# Nanobody mutations at the binding site on ribosome-binding factor A

The target was ribosome-binding factor A from Candidatus Falkowbacteria, possibly a single domain of it. Its site combined an N-terminal helix with a later helix end and the loop that follows. All structures and changes in binding described here were computed, and none was measured.

Target sequence: MSRRIEQVNEMLRKEIALIIERELELPGVMVTVVKVDCARELDSARVWVSVLPDNQTGSALRRLRRQQGSIRYLLAKKVLLRRMPQLIFVFDDTEKRAAEVESISHDLTPA

Starting nanobody: QVQLVESGGGSVQPGESLRLSCQASGRTDDLVSMAWYRQAPGKQRELVARIIPPLGEIYGDSAWGRFTISRDNTRNTVYLQMTSLNVEDTAVYYCNGRTTLYRESSEKDQYWGRGTQVTVSS

Folding the sequences together gives this model.
């Protein structure tokens, strides 16, 4: 049961990443889709992204949000779901948190 | 690796109801959806209904308002409840199982039953 929504999350993560790379290429900006968190009712999905350079995050999110309809259209042609969720693009600071974990790891468990 | 066996077909008069059953056996944990398709003589096979637990159901145009797909998790069984049957519903009804959520799939990603005949005649 929860395994099915996890499968949807990973499928959407992969396919959204491909669409962004191939259809929405953003010059001077690298967008990474970190994870997708889709609601069980399929009404919405949070799409966590990270953006490099960091100072382009706001601009990149605005561009992604403007293209939500196009992204959902391309997804619907490829995946079999009862309905295609609305995509809510959110900033992920995993790179910042990963750097903090690496610093702590270095102090506690020297390689 | 998955076997699908349909039952419950038969002959009925217009306006009557019928319930089809599809029993899945084998590696049923690999299935992500189950569906009913039908093929009338001289026509292409068409989707009747699909269930993607727990994400819901999809109904084909021929089924809307009259047919209901459901599942019994404890028995690996999927049902098609058909009501208000008419002569255009006469077809062989096939159970389908899929191991992927992608629309495009190879034959190794799908399993088919042998079908059960439904005949609606006055």
């Amino acid at each position: 049961m929860s395994r099915r929504i996890e499968q949807v999350n990973e499928m959407l993560r992969k396919e959204i990443a491909l669409i962004i790379e191939r259809e929405l290429e953003l010059p001077g900006v690298m967008v990474t889709v970190v994870k997708v968190d889709c609601a069980r009712e399929l009404d919405s999905a949070r799409v966590w992204v990270s953006v490099l350079p960091d100072n382009q995050t706001g601009s990149a999110l605005r561009r992604l949000r403007r293209q939500q309809g196009s992204i959902r259209y391309l997804l619907a042609k490829k995946v079999l779901l009862r309905r295609m969720p609305q995509l809510i693009f959110v900033f992920d600071d995993t790179e910042k948190r990963a750097a903090e974990v690496e610093s702590i790891s270095h102090d506690l468990t020297p390689a | 690796q998955v076997q699908l066996v349909e039952s419950g077909g038969g002959s009925v008069q217009p306006g009557e109801s019928l319930r089809l059953s599809c029993q899945a056996s084998g590696r049923t944990d690999d299935l992500v959806s189950m569906a009913w398709y039908r093929q009338a003589p001289g026509k292409q096979r068409e989707l009747v209904a699909r269930i993607i637990p727990p994400l819901g159901e999809i109904y084909g145009d021929s089924a809307w308002g009259r047919f209901t797909i459901s599942r019994d998790n404890t028995r690996n069984t999927v049902y098609l409840q058909m009501t208000s049957l008419n002569v255009e519903d006469t077809a062989v009804y096939y159970c389908n199982g899929r191991t992927t959520l992608y629309r495009e799939s190879s034959e190794k990603d799908q399993y088919w039953g042998r079908g059960t005949q439904v005949t609606v005649s006055s």

Numbering is sequential along each chain rather than by an antibody scheme. At the start, the binder's CDR1 met target Arg4, CDR2 reached Arg4, Leu42, Leu80 and Arg82, and CDR3 lay against Met11, Glu15 and the stretch from Ala76 to Leu80. Every mutation was in the binder, and each mutant was built on and compared with the baseline, the best design up to that point.

## 1. p.Ile52Leu and p.Tyr102Leu

The predicted binding call for p.Ile52Leu with p.Tyr102Leu was a large loss. Binder Ile52 had rested against target Leu80, while Tyr102 had touched Met11, Lys78 and Val79 and hydrogen-bonded to Glu15. The mutant could not be placed reliably on the target, and neither mutation could be singled out.

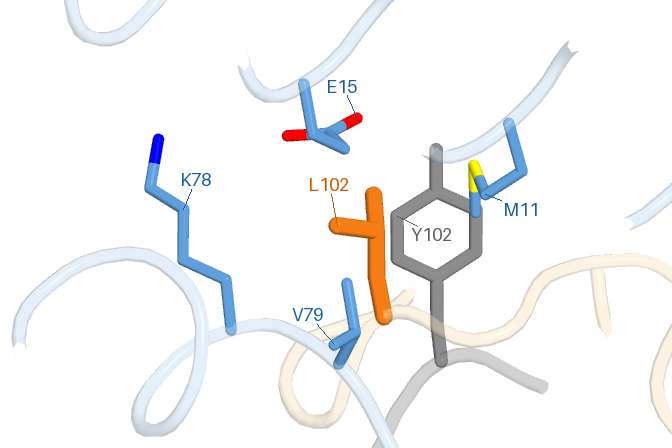
The p.Tyr102Leu site with target Met11, Glu15, Lys78 and Val79, showing the old side chain in gray, the new in orange and target residues in blue. Only one of the repeated predictions is pictured each time, with dashes for its possible hydrogen bonds; a bond that most other predictions lack is treated as absent in the text.

## 2. p.Val32Lys and p.Met34Ile

Once p.Val32Lys and p.Met34Ile were introduced, the modelled interaction weakened sharply. Binder Val32 had touched target Arg4, and Met34 had made no consistent contact. No dependable complex emerged. Lysine beside an arginine could be repulsive, but the change at 34 might equally have disturbed the binder's core.

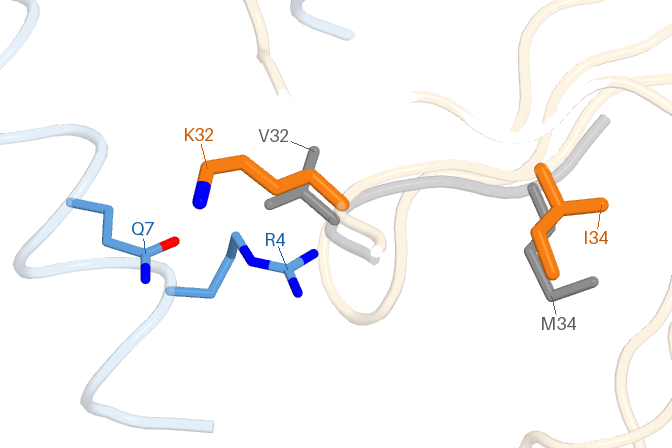
The p.Val32Lys and p.Met34Ile sites with target Arg4 and Gln7.

## 3. p.Leu31Met and p.Arg103Glu

Predicted binding after p.Leu31Met and p.Arg103Glu deteriorated greatly, leaving the binder's position uncertain. Binder Leu31 had made a backbone hydrogen bond to target Arg4, and Arg103 had hydrogen-bonded to the backbone of Ala76, Lys78 and Val79. Carbonyls exposed at a helix end suit a positive donor, so glutamate was a plausible, though not isolated, cause.

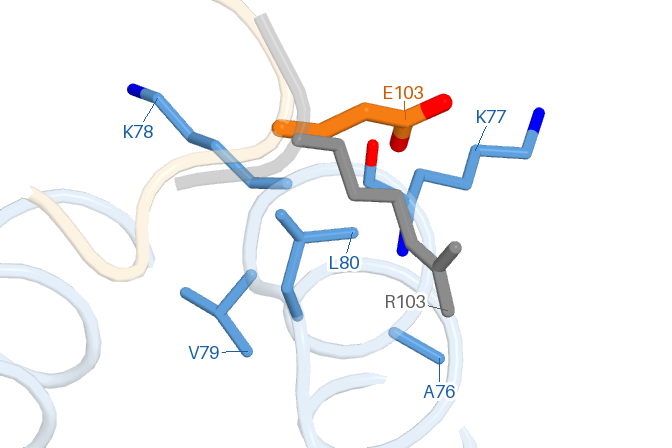
The p.Arg103Glu site with the target stretch from Ala76 to Leu80.

## 4. p.Ile52Val and p.Leu55Glu

The computed call for p.Ile52Val with p.Leu55Glu was a heavy loss, with no trustworthy binding mode. Binder Ile52 had contacted target Leu80, and Leu55 had lain against Arg4 and Leu42. Valine shortened one hydrophobic side chain and glutamate replaced the other with a charge. Despite the nearby arginines, this surface may have needed nonpolar cover.

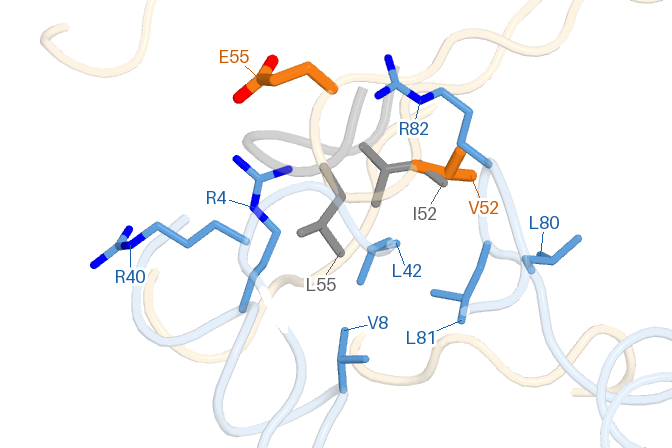
The p.Leu55Glu and p.Ile52Val sites with target Arg4, Leu42, Leu80 and Arg82.

## 5. p.Leu101Phe and p.Tyr102Leu

With p.Leu101Phe and p.Tyr102Leu in place, the predicted interaction strengthened, and this mutant became the baseline. Binder Leu101 had rested on target Met11 alone. Phe101 also reached Arg4, Gln7, Val8 and Leu81, and kept the backbone hydrogen bond with Leu80. Leu102 still touched Met11 and Glu15 but gave up tyrosine's hydrogen bond and its contacts with Lys78 and Val79. Binder Ile52 gained contact with target Leu81.

The ring's wider coverage plausibly outweighed those losses, although the mutations were not separated. Leucine at 102, also present in mutant 1, was evidently acceptable in this setting.

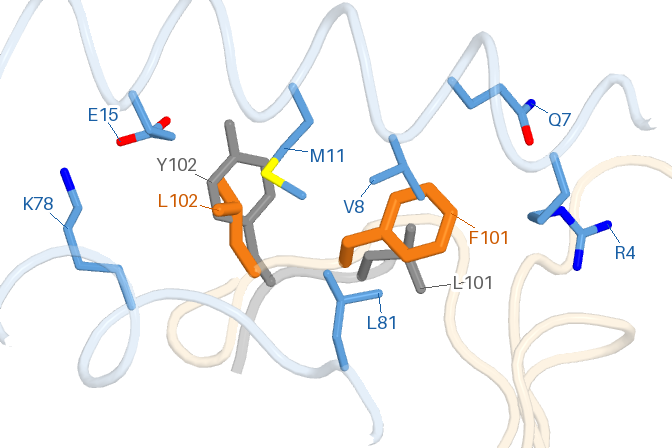
The p.Leu101Phe and p.Tyr102Leu sites with target Arg4, Gln7, Val8, Met11, Glu15 and Leu81.

## 6. p.Phe101Ile and p.Arg103Lys

Modelled binding after p.Phe101Ile and p.Arg103Lys deteriorated. Binder Ile101 kept target Val8 and Met11 but exchanged Arg4, Gln7 and Leu81 for Leu12 and Val79. Lys103 retained the hydrogen bonds to Ala76 and Lys78 but not to Val79. CDR2 also lost contacts with Arg4, and new CDR1 contacts with Gln7 and Met11 apparently did not compensate. Either mutation could have contributed.

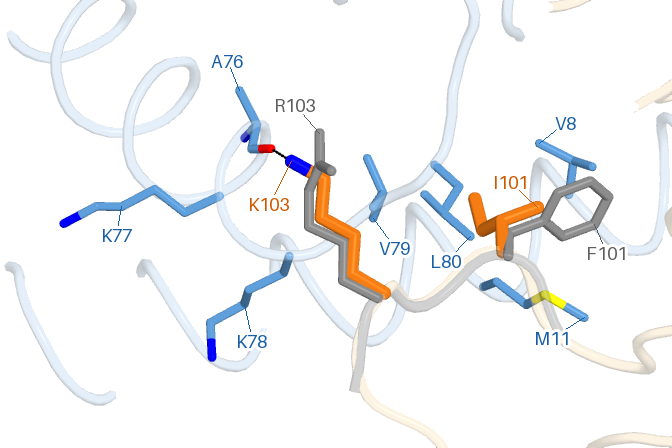
The p.Phe101Ile and p.Arg103Lys sites with target Val8, Met11 and Ala76 to Leu80.

## 7. p.Leu55Phe and p.Phe101Tyr

The predicted call for p.Leu55Phe with p.Phe101Tyr was a gain, and both were carried forward. Binder Phe55 kept leucine's contacts with target Arg4, Leu42 and Arg82, and added Ile5, Val8, Arg40 and Leu81. Tyr101 held Val8, Met11, Leu81 and the Leu80 backbone bond while releasing Arg4 and Gln7. Binder Asp29 gained a backbone hydrogen bond to Arg4 as Pro53 lost one. Fuller hydrophobic coverage from position 55 was a likely explanation, but the credit belonged to the pair.

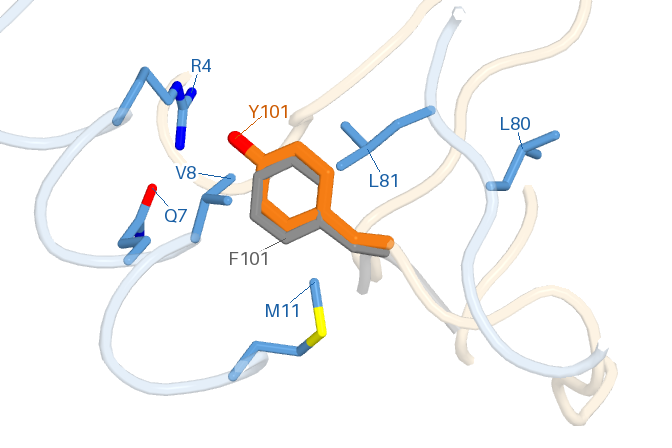
The p.Phe101Tyr site with target Arg4, Gln7, Val8, Met11, Leu80 and Leu81.

## 8. p.Arg50Ser and p.Ile58Arg

Once p.Arg50Ser and p.Ile58Arg were introduced, the computed interaction weakened severely and no reliable complex was found. Binder Arg50 had lain against target Leu80, and Ile58 against Arg82. Serine was probably too short to cover the leucine, while the new arginine may have faced a like charge.

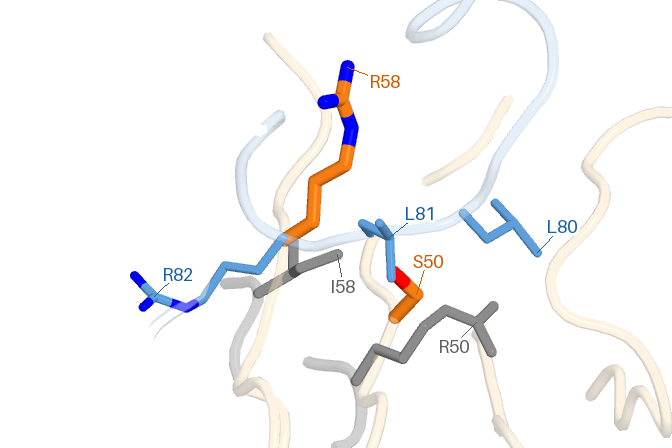
The p.Ile58Arg and p.Arg50Ser sites with target Leu80, Leu81 and Arg82.

## 9. p.Tyr101Trp

Predicted binding after p.Tyr101Trp deteriorated markedly. Binder Trp101 kept all of tyrosine's contacts and added target Arg4 and Gln7, much as phenylalanine had. A backbone hydrogen bond to Arg4 was lost from binder Asp29, while others appeared from Val32 and Pro53. The contacts did not explain the loss, though the larger indole may have fitted less comfortably.

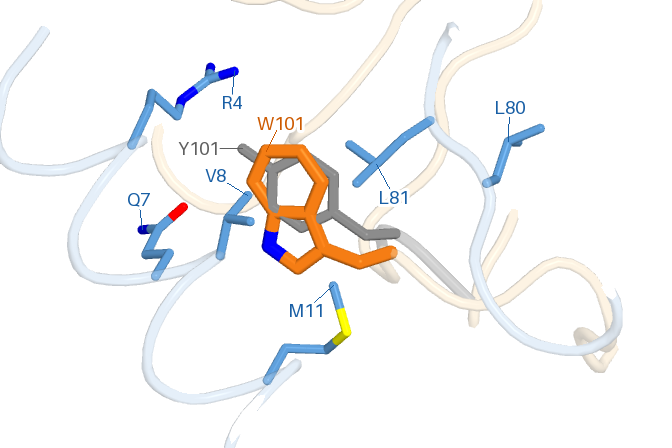
The p.Tyr101Trp site with target Arg4, Gln7, Val8, Met11, Leu80 and Leu81.

## 10. p.Asp29Glu

The modelled call for p.Asp29Glu was essentially no change, so the baseline kept aspartate. Binder Glu29 preserved the backbone hydrogen bond to target Arg4 and added one to Arg3, while Pro54 gained contact with Met1. Such additions near an exposed chain end may have been worth little.

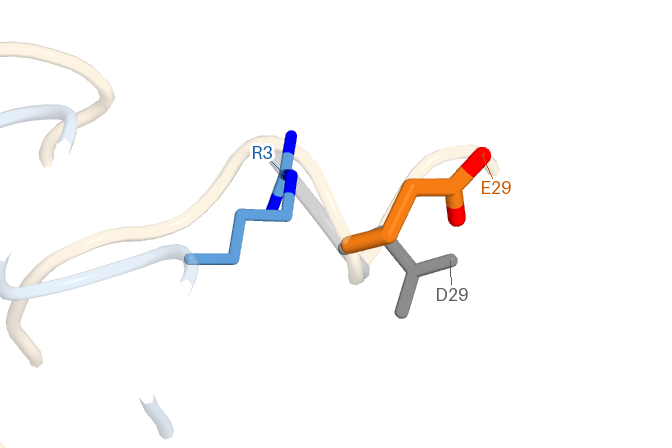
The p.Asp29Glu site with target Arg3.

## 11. p.Tyr101Thr

With p.Tyr101Thr introduced, the predicted interaction weakened greatly, and the binder had no credible placement. Binder Tyr101 had spanned target Val8, Met11 and Leu81. Small, polar threonine probably could not bridge that hydrophobic patch between helix and loop.

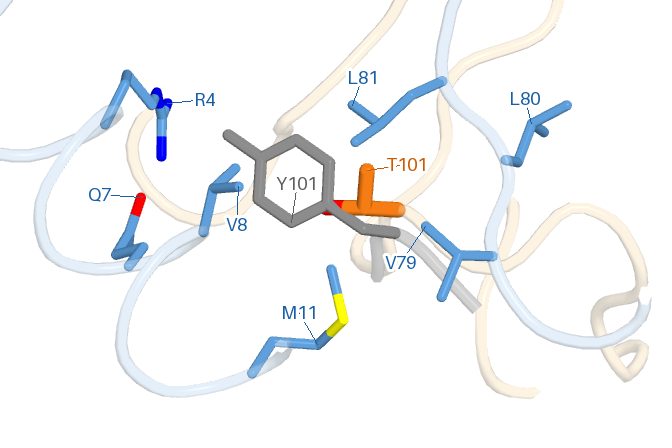
The p.Tyr101Thr site with target Val8, Met11, Leu80 and Leu81, the mutant and baseline superposed.

## 12. p.Phe55Tyr and p.Arg103Lys

Computed binding after p.Phe55Tyr and p.Arg103Lys deteriorated steeply, with no dependable arrangement. Binder Phe55 had sat among target Ile5, Val8, Leu42 and Leu81, where an added hydroxyl might lack room or a partner. Lysine at 103 had already accompanied a milder loss in mutant 6, so tyrosine could not be blamed alone.

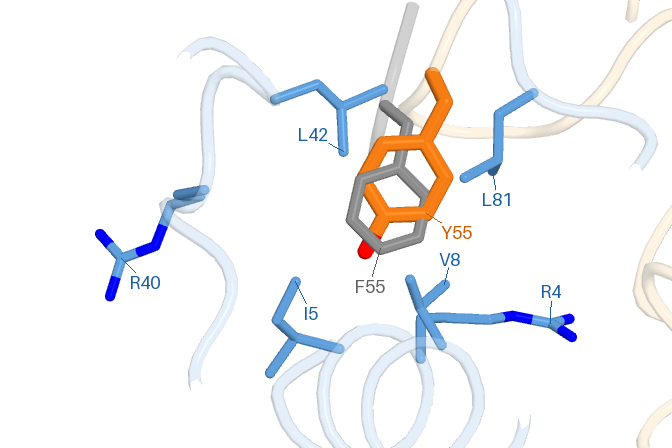
The p.Phe55Tyr site with target Arg4, Ile5, Val8, Arg40, Leu42 and Leu81.

## 13. p.Ile52Trp

The predicted call for p.Ile52Trp was a gain, making this the new baseline. Binder Ile52 had touched only target Leu81. Trp52 lay along Leu80, Leu81 and Arg82 and hydrogen-bonded to the Leu80 backbone, although binder Pro54 lost contact with target Arg40. The indole offered a broad face and an NH donor, which probably suited this loop better than the small aliphatic side chains tried there.

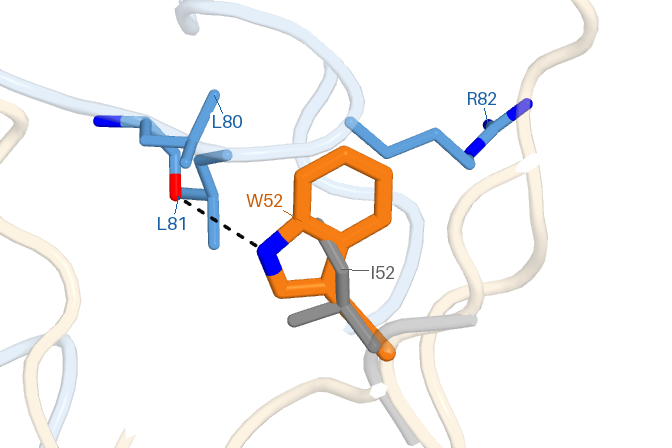
The p.Ile52Trp site with target Leu80, Leu81 and Arg82.

## 14. p.Gly56His

Once p.Gly56His was introduced, the modelled interaction weakened drastically. Binder Gly56 had only grazed target Arg82, whereas His56 met target Pro27 and Gly28 in a different binding orientation. Glycine may have allowed a turn or close approach that a side chain would obstruct.

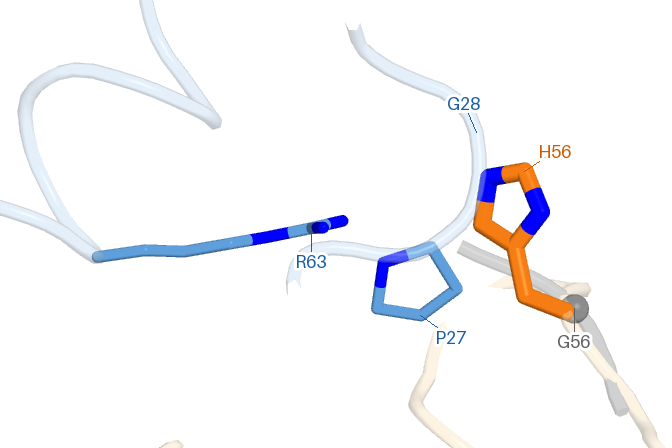
The p.Gly56His site with target Pro27, Gly28 and Arg63, the mutant and baseline superposed.

## 15. p.Asp29Glu and p.Tyr101Gln

Predicted binding after p.Asp29Glu and p.Tyr101Gln deteriorated greatly, and the binder shifted. Glu29 made no lasting contact, and Gln101 left target Val8, Met11 and Leu81, merely brushing Glu23, Leu74 and Lys77. Since p.Asp29Glu alone had been neutral on the previous baseline, replacing the ring with a polar amide was the likelier cause.

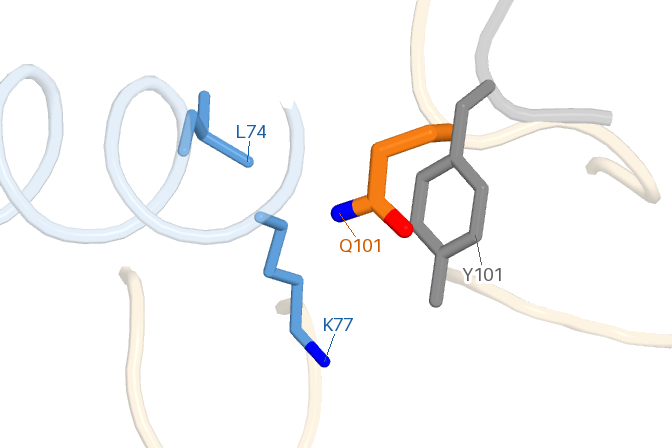
The p.Tyr101Gln site with target Leu74 and Lys77, the mutant and baseline superposed.

## 16. p.Phe55Thr and p.Gly56Ser

The computed call for p.Phe55Thr with p.Gly56Ser was a large loss. Binder Phe55 had covered target Arg4, Ile5, Val8 and Leu42, but Thr55 held no consistent contact. In an altered orientation, Ser56 hydrogen-bonded to the backbone of target Pro27. Losing the ring, the glycine or both could have displaced the binder.

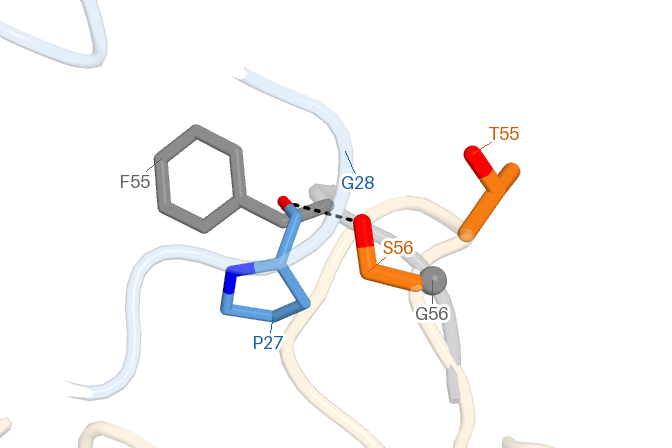
The p.Phe55Thr and p.Gly56Ser sites with target Pro27 and Gly28, the mutant and baseline superposed.

## 17. p.Asp29Gly and p.Tyr101Arg

With p.Asp29Gly and p.Tyr101Arg in place, the predicted interaction weakened sharply and no convincing complex formed. Glycine may have loosened CDR1 where Asp29 had bonded to target Arg4. Arginine at 101 would have brought charge to the hydrophobic patch beside Arg4, a poor match consistent with the threonine and glutamine results.

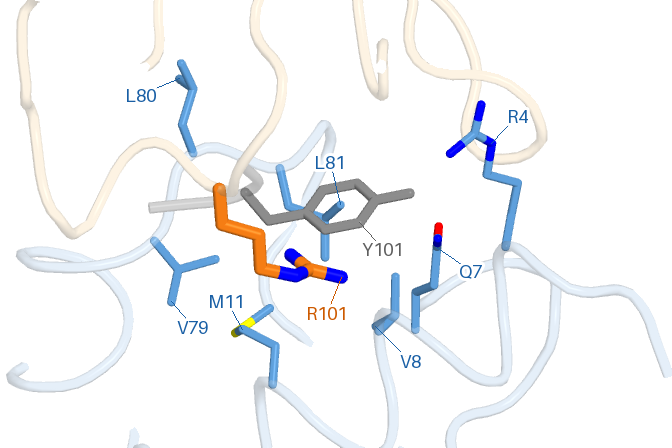
The p.Tyr101Arg site with target Arg4, Val8, Met11 and Leu81, the mutant and baseline superposed.

## 18. p.Phe55Gly

Modelled binding after p.Phe55Gly deteriorated severely. The contacts with target Arg4, Ile5, Val8 and Leu42 disappeared, and the repositioned binder made a backbone hydrogen bond from Gly55 to target Arg63. This single mutation supported the inference that the side chain at 55 anchored the binder.

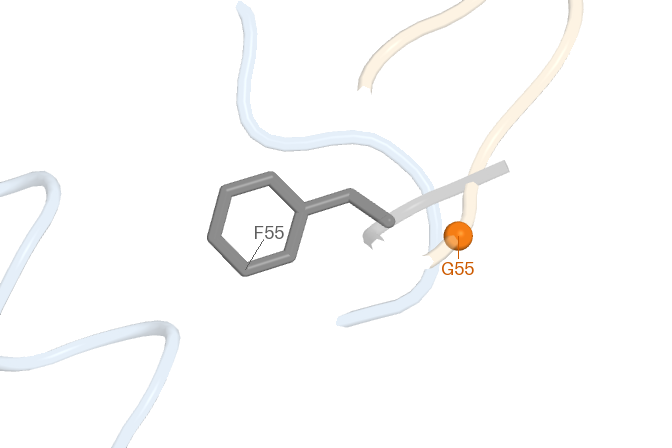
The p.Phe55Gly site, the mutant and baseline superposed, with no target residue near enough to draw.

## 19. p.Leu102Phe

The predicted call for p.Leu102Phe was a large loss, with no reliable placement. Binder Leu102 had touched target Met11 and Glu15. Size alone did not explain this, since the starting design had accommodated tyrosine. A ring lacking the hydroxyl for Glu15, now beside Tyr101, may have fitted poorly.

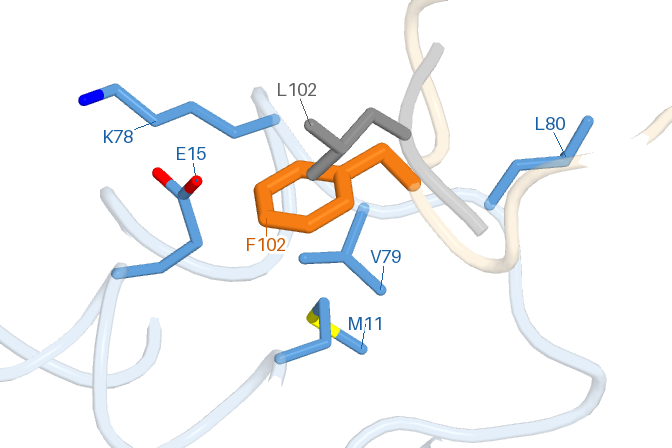
The p.Leu102Phe site with target Met11, Glu15 and Lys78 to Leu80, the mutant and baseline superposed.

## The final design and the target's preferences

The best design was mutant 13, which carried p.Ile52Trp, p.Leu55Phe, p.Leu101Tyr and p.Tyr102Leu relative to the start. It was predicted to bind far better than the starting nanobody, with a confidently modelled interface.

Final sequence: QVQLVESGGGSVQPGESLRLSCQASGRTDDLVSMAWYRQAPGKQRELVARIWPPFGEIYGDSAWGRFTISRDNTRNTVYLQMTSLNVEDTAVYYCNGRTTYLRESSEKDQYWGRGTQVTVSS

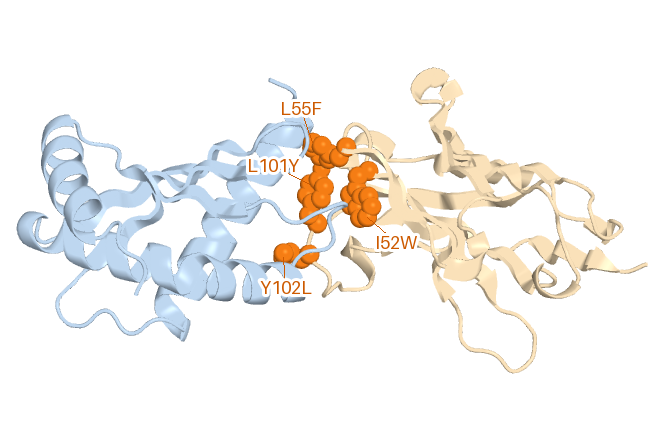
The whole final complex, with the target in pale blue, the binder in pale orange and side chains differing from the start as orange spheres.

The predictions favored aromatic cover of the hydrophobic surface between the target's first helix and its Leu80 loop. That meant phenylalanine at binder position 55 against Arg4, Ile5, Val8 and Leu42, tyrosine or phenylalanine at 101 against Val8, Met11 and Leu81, and tryptophan at 52 along Leu80 to Arg82.

They also favored hydrogen bonds to the target's backbone, from binder Trp52 and Tyr101 at Leu80 and from Arg103 at Ala76, Lys78 and Val79. Leucine at 102 and glycine at 56 were best retained, while position 29 accepted either acidic residue. Binder Arg50, Ile58 and Arg103 seemed worth keeping too, though they were changed only in paired mutations.

The predictions disfavored small, strongly polar or charged residues at 55 and 101. Added bulk was no general remedy, since tryptophan at 101, phenylalanine at 102 and histidine at 56 each brought a large predicted loss.